User: The target is a phage tail assembly chaperone-like domain-containing protein from Pseudomonas, possibly just one domain of it, and the binder is a nanobody.

Target sequence: MKKYIVFDESGALEARLLEGIHTIPVGAVPVTDELWNRTIQELDGVWKIDDNGLVIKDIPLVVIDQAALERAWRDRRIEDIKWLRERHRDEQDLQMTTTLTSSKFLELLAYMQALRDWPQSTEFPDQTERPVAPAWLTDDS

Starting nanobody: DVQLQASGGGSVQAGGSLRLSCVASQNLSIFILVGWYRQVPGSQRERVALIRDGILYYAGSVEGRFTISRDNAKNSIYLQMNNLKPEDSAVYYCRAQNVFTYWGQGTQVTVSS

The predicted pose of the binder on its target:
């Protein structure tokens, strides 16, 4: 029993047909039993016909939104360290000796501002160009 | 308060070599990030080579031909440039960064065909 595949205008598989059961339209592509079974069993892509008339499986590439991941990293980093700024301000308001020196506090503020500005950088979202944390803040993981 | 002084540029024929140097006015070891960038007039500055946290990164166009290194004892950053091509002609800037970013003044590299 001869087996055929019909492709739509975009070249994607539209129907599978059997000679002797279905009416076979002009333009239907004859296929082997092996290819026929693959189009039924393999669901990890879109079956298409290419410009050369070859039946292929077009498996979509996974597209990772690197910019969104990098914004999430930036947001989490700010959230993780903002308590240091809050504590310093509380200590100042209470007229206490602050835990961070003025020099370290300036570095913290500069780092937090660089994190806020990171998505506007021309290097964004390249992780090798991320803002550099102060050495006293860095957790080497 | 940190100054970087770049040197070692010049004119060379294609296939030749140059070594760029960049000397920091203060202890280089405080900078987790050092690098070399280049700029042709009318274009954006592009990264050539970078050392960040001990890991080396190179632009694809220079990989295998250029070598970045740093010598903290001499407060110096180096770029060894081999097998130079006319498209390598640019002003080369060194960079050193902790929380703050510092740039050198640039050194001109000209490669003639």

Where is the site?

Advisor: It spans helical target residues L106, E107, A110 and Y111, and loop residues between T122 and P134. Numbering runs sequentially along each chain, so nanobody positions follow no antibody scheme. Every structure here, and every gain, loss or lack of change, is computed rather than measured.

User: What does I32P in the binder's CDR1 do?

Advisor: It is predicted to improve binding, and this candidate becomes the incumbent, the design on which further substitutions are made. Isoleucine and proline both rest against target V132, so the contacts don't explain the gain. Proline restricts the backbone and may help hold CDR1 in a suitable shape.

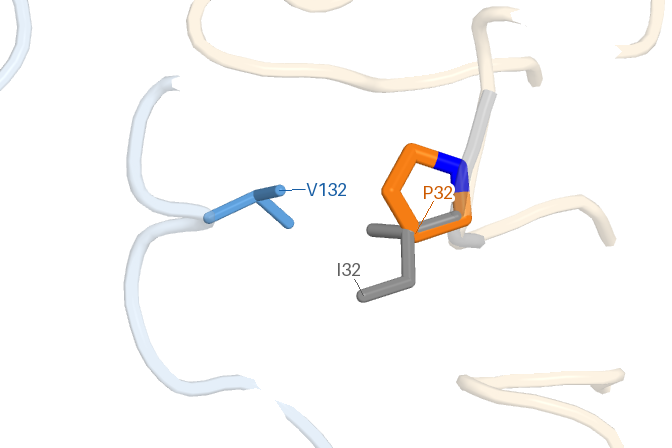
I32P beside target V132, with the old side chain in gray, the new one in orange and target residues in blue. Each close-up shows one of several predicted models, with close polar atoms joined by dashes; the description keeps to bonds found in a majority of the models.

User: And F100I, in CDR3?

Advisor: This candidate underperforms in silico, so F100 stays. The phenylalanine lies against L106 and A110 on the target helix, whereas isoleucine makes no lasting contact. Both are hydrophobic, which suggests that the patch needs the reach or flat face of a ring.

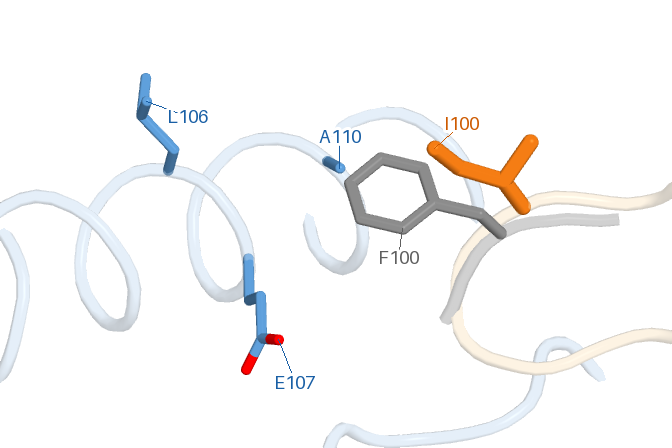
F100I with target L106, E107 and A110.

User: What about R52D, Q97M and V99W together?

Advisor: They are predicted to weaken binding sharply and are dropped. In the incumbent, R52 in CDR2 hydrogen-bonds to the backbone of target T128 and R130. In CDR3, Q97 touches target V132, and V99 nestles among E107, A110, Y111 and P134. The candidate has no reliable pose, so its contacts are unknown. Aspartate cannot donate arginine's hydrogen bonds, and tryptophan may crowd the valine's niche, but the effects cannot be separated.

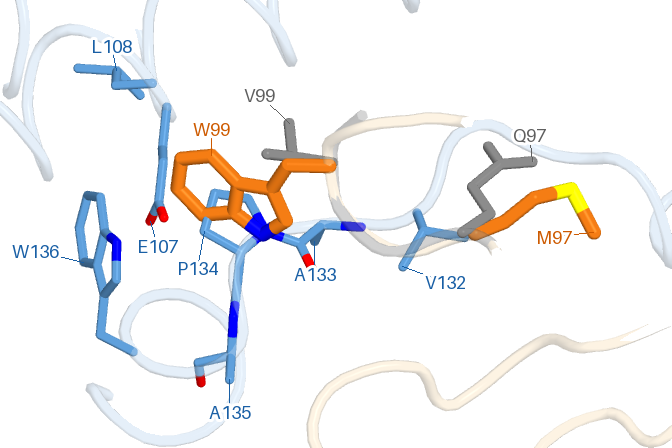
V99W and Q97M laid onto the earlier design's pose, near target E107, V132 and P134.

User: How does L33Y with F100T fare?

Advisor: The candidate is predicted to bind more weakly, and the incumbent stands. In CDR1, Y33 keeps leucine's contact with target V132 and also reaches E129, forming a hydrogen bond. However, T100 gives up the phenylalanine's hold on L106 and A110, and binder V99 loses touch with target Y111. Given F100I, the missing ring is a plausible cause, though tyrosine's own effect is unknown.

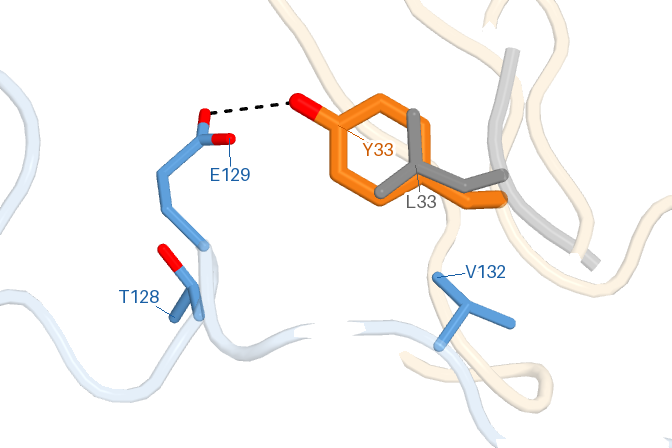
L33Y with target T128, E129 and V132.

User: What happens with R52K?

Advisor: It is predicted to impair binding severely, so arginine is retained. Lysine still touches target T128 and bonds to its backbone, but both the hydrogen bond and the packing with R130 disappear. Positive charge alone is evidently insufficient. Arginine's broad guanidinium group can probably bridge backbone carbonyls that lysine's compact amino group cannot span.

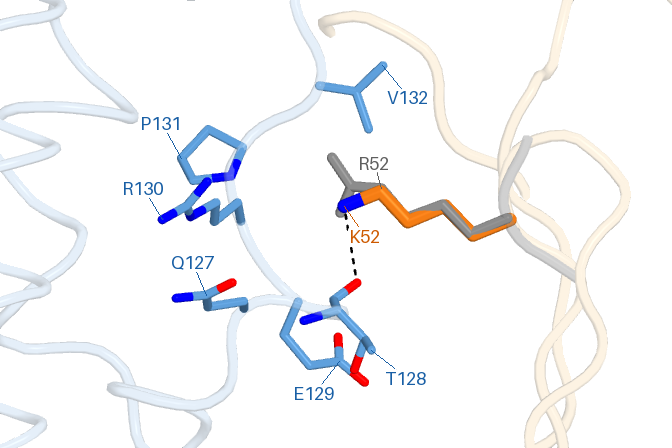
R52K beside the target loop from Q127 to V132.

User: And R52I combined with V99Y?

Advisor: This pair underperforms badly in silico and is discarded. No dependable pose emerges. Isoleucine has no side-chain donor to replace the bonds from R52 to the target backbone, while tyrosine is much bulkier than the valine between the target's helix and P134. Either could be responsible.

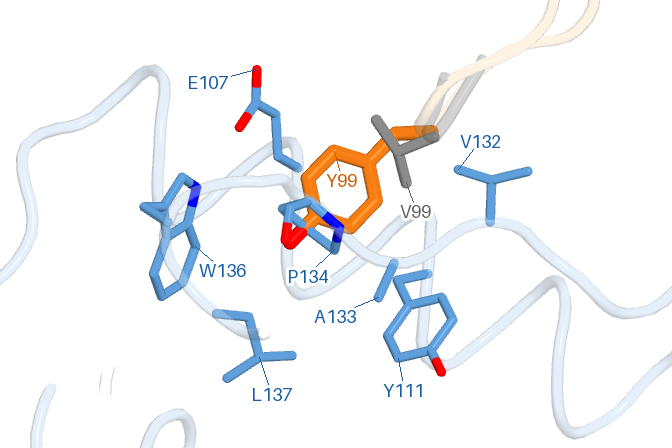
V99Y laid onto the earlier design's pose, near target E107, Y111 and P134.

User: What does R52W do alone?

Advisor: The candidate is predicted to bind far more weakly, leaving the incumbent unchanged. Its placement on the target is uncertain. Tryptophan offers a flat surface and an NH donor, but its rigid ring presumably cannot reproduce arginine's reach to the backbone of T128 and R130.

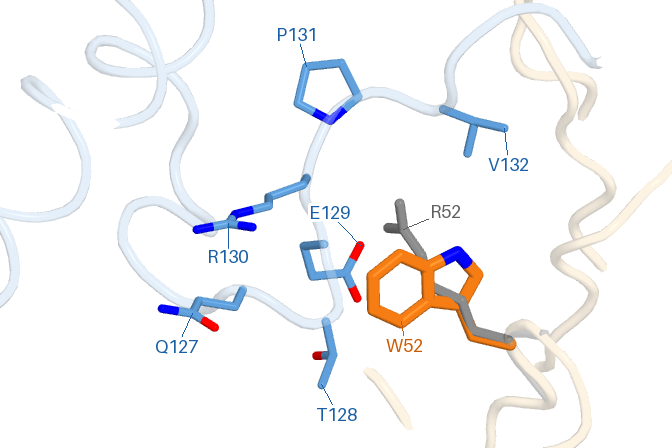
R52W laid onto the earlier design's pose, beside target Q127 to V132.

User: How about L56I, Q97A and F100Y?

Advisor: Together they are predicted to strengthen binding, and all three pass into the new incumbent. Position 56 has no persistent target contact before or after. A97 only grazes V132, where glutamine sat against it, and Y100 keeps a ring on A110 but no longer meets L106.

Elsewhere, binder Y37, Q44 and L50 gain packing with target E129, T122 and T128 respectively, while R52 loses its packing with T128 and R130. The nanobody may be settling a little differently on the loop, but no individual substitution can take the credit.

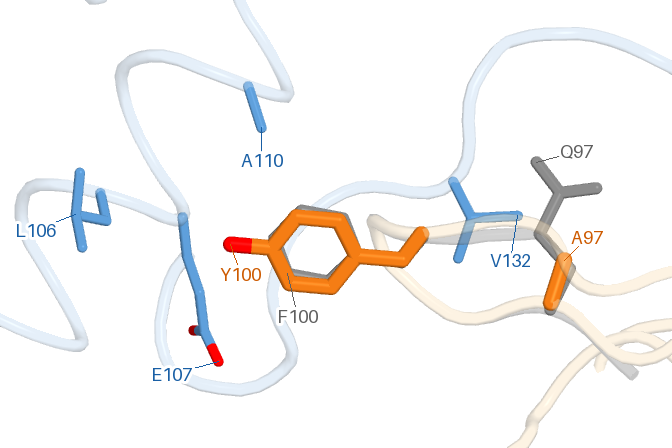
F100Y and Q97A with target L106, E107, A110 and V132.

User: What comes of P32G, L33K and Y100F?

Advisor: Predicted binding is essentially unchanged, so the incumbent is kept. G32 only brushes target V132, as proline now does, and F100 meets A110 just as tyrosine does. K33 preserves the V132 contact and adds a salt bridge and a backbone hydrogen bond with E129. Binder R47 gains packing with E129 as Y37 loses it, and binder R95 pairs with target E123.

The added polar contacts bring no net benefit. Perhaps the cost of removing water from charged groups, or glycine's flexibility, offsets them.

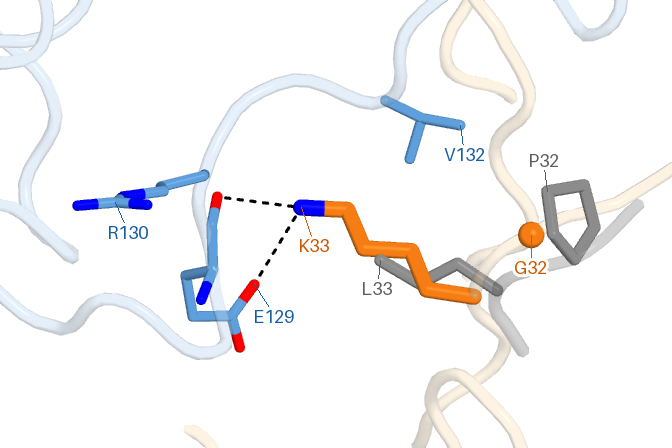
L33K and P32G with target E129, R130 and V132.

User: And L33F with Y100W?

Advisor: This candidate outperforms the incumbent in silico and replaces it. F33 lies against both E129 and V132 of the target, where leucine reaches only V132. W100 covers L106 as well as A110, and binder R47 also gains packing with E129. The larger rings plausibly bury more surface on both the loop and the helix, although their shares of the gain are unknown.

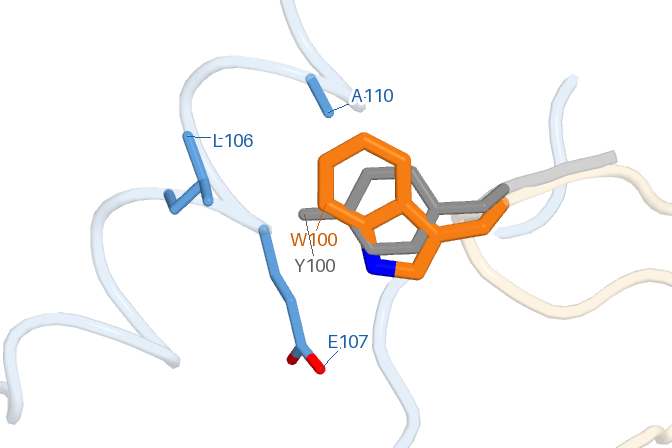
Y100W with target L106, E107 and A110.

User: What is the effect of V99R?

Advisor: Binding is predicted to weaken drastically, and V99 remains. Valine fits among target E107, A110, Y111 and P134, while the arginine candidate finds no convincing pose. A salt bridge to E107 might seem possible, but the niche is probably too tight and nonpolar for a long, charged side chain. The earlier tryptophan and tyrosine candidates fit that reading, though both also lack R52.

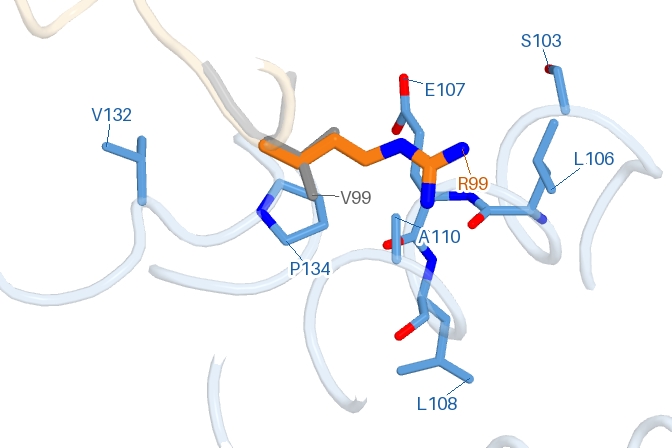
V99R laid onto the earlier design's pose, near target E107, A110 and P134.

User: What about L50F and Y57F?

Advisor: The pair is predicted to impair binding greatly, and neither is adopted. F50 touches target E129 instead of leucine's partner, T128, while F57 stays against T128 as tyrosine does. Binder R52 regains packing with R130, but F33 loses V132. Extra bulk at position 50 may disturb the fit along the loop. Still, these modest shifts don't fully explain so large a drop, and the missing hydroxyl at position 57 could also matter.

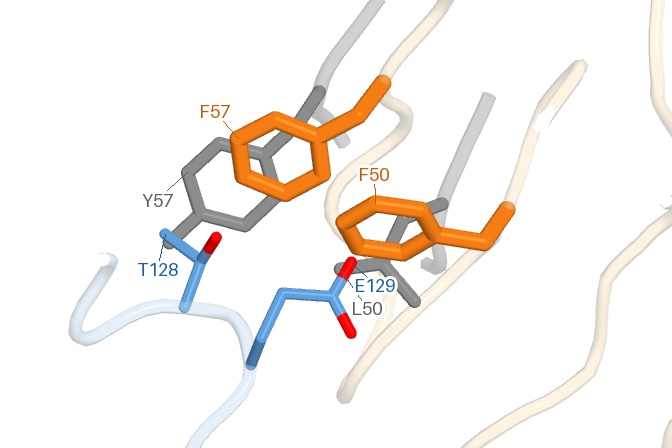
L50F and Y57F with target T128 and E129.

User: And L50W, R52L and Y57I?

Advisor: This candidate falls far short in silico and is set aside. In the incumbent, L50 and Y57 both lean on target T128, and R52 bonds to the backbone of T128, R130 and P131. With all three replaced, no trustworthy pose is found. Losing arginine might suffice, judging from the other substitutions there, but positions 50 and 57 may contribute.

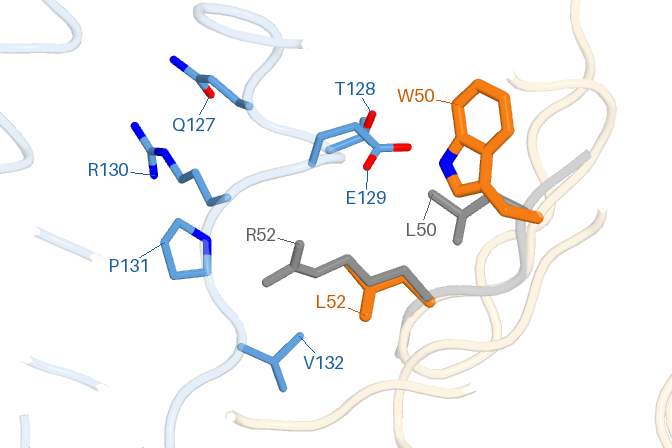
R52L and L50W laid onto the earlier design's pose, beside target Q127 to V132.

User: How does R52W fare on the present incumbent?

Advisor: Again it is predicted to bind much more weakly, so R52 stays. As before, there is no settled pose. The substitutions adopted since then apparently cannot make up for arginine's hydrogen bonds to the target loop.

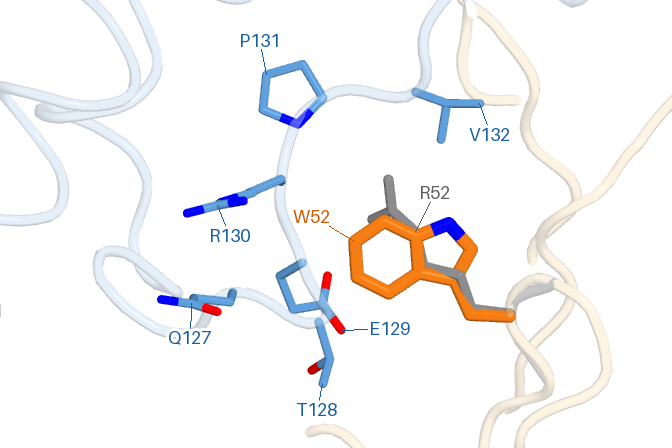
R52W laid onto the earlier design's pose, with target T128, R130 and P131.

User: What do I30R, F33L and W100F do?

Advisor: They are predicted to weaken binding, and the incumbent holds. Position 30 in CDR1 stays out of regular contact with the target either way. L33 keeps V132 but loses E129, and binder R47 also loses its packing with E129. F100 still meets L106 and A110, albeit with a smaller ring. The result fits a preference for the larger side chains at 33 and 100, though an indirect effect of R30 cannot be excluded.

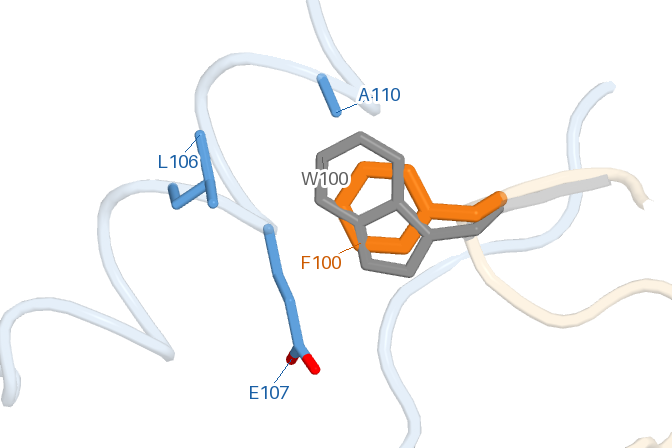
W100F with target L106, E107 and A110.

User: Which design is best overall?

Advisor: It is the candidate that introduces L33F and Y100W. Relative to the start it carries I32P, L33F, L56I, Q97A and F100W. It is predicted to bind much more tightly, with moderate confidence in the modelled interface.

Final nanobody: DVQLQASGGGSVQAGGSLRLSCVASQNLSIFPFVGWYRQVPGSQRERVALIRDGIIYYAGSVEGRFTISRDNAKNSIYLQMNNLKPEDSAVYYCRAANVWTYWGQGTQVTVSS

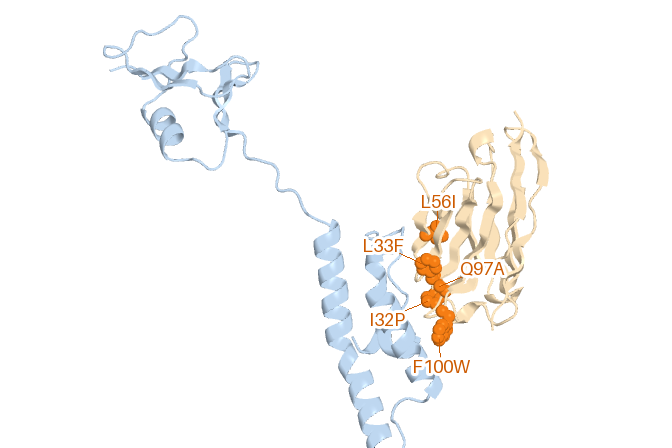
The final complex, with the target in pale blue, the binder in pale orange and side chains that differ from the start as orange spheres.

User: So what does this target want from a binder?

Advisor: Along the target loop, the predictions favor arginine at binder position 52, bonding to the backbone of T128, R130 and P131. Binder R47 forms salt bridges with D126 and E129, while R95 pairs with E129 and Y37 hydrogen-bonds to it, though these three positions are never varied. L50 and Y57 lie against T128, and F33 covers E129 and V132. Proline is favored over isoleucine at 32, possibly for loop shape.

At the target helix, they favor a compact hydrophobic residue at 99, with valine fitting among E107, A110, Y111 and P134. Position 100 suits an aromatic ring over L106 and A110, with tryptophan in the best combination.

They argue against replacing R52, even with lysine, against long or bulky residues at 99, against isoleucine or threonine at 100, and against combining L50F with Y57F.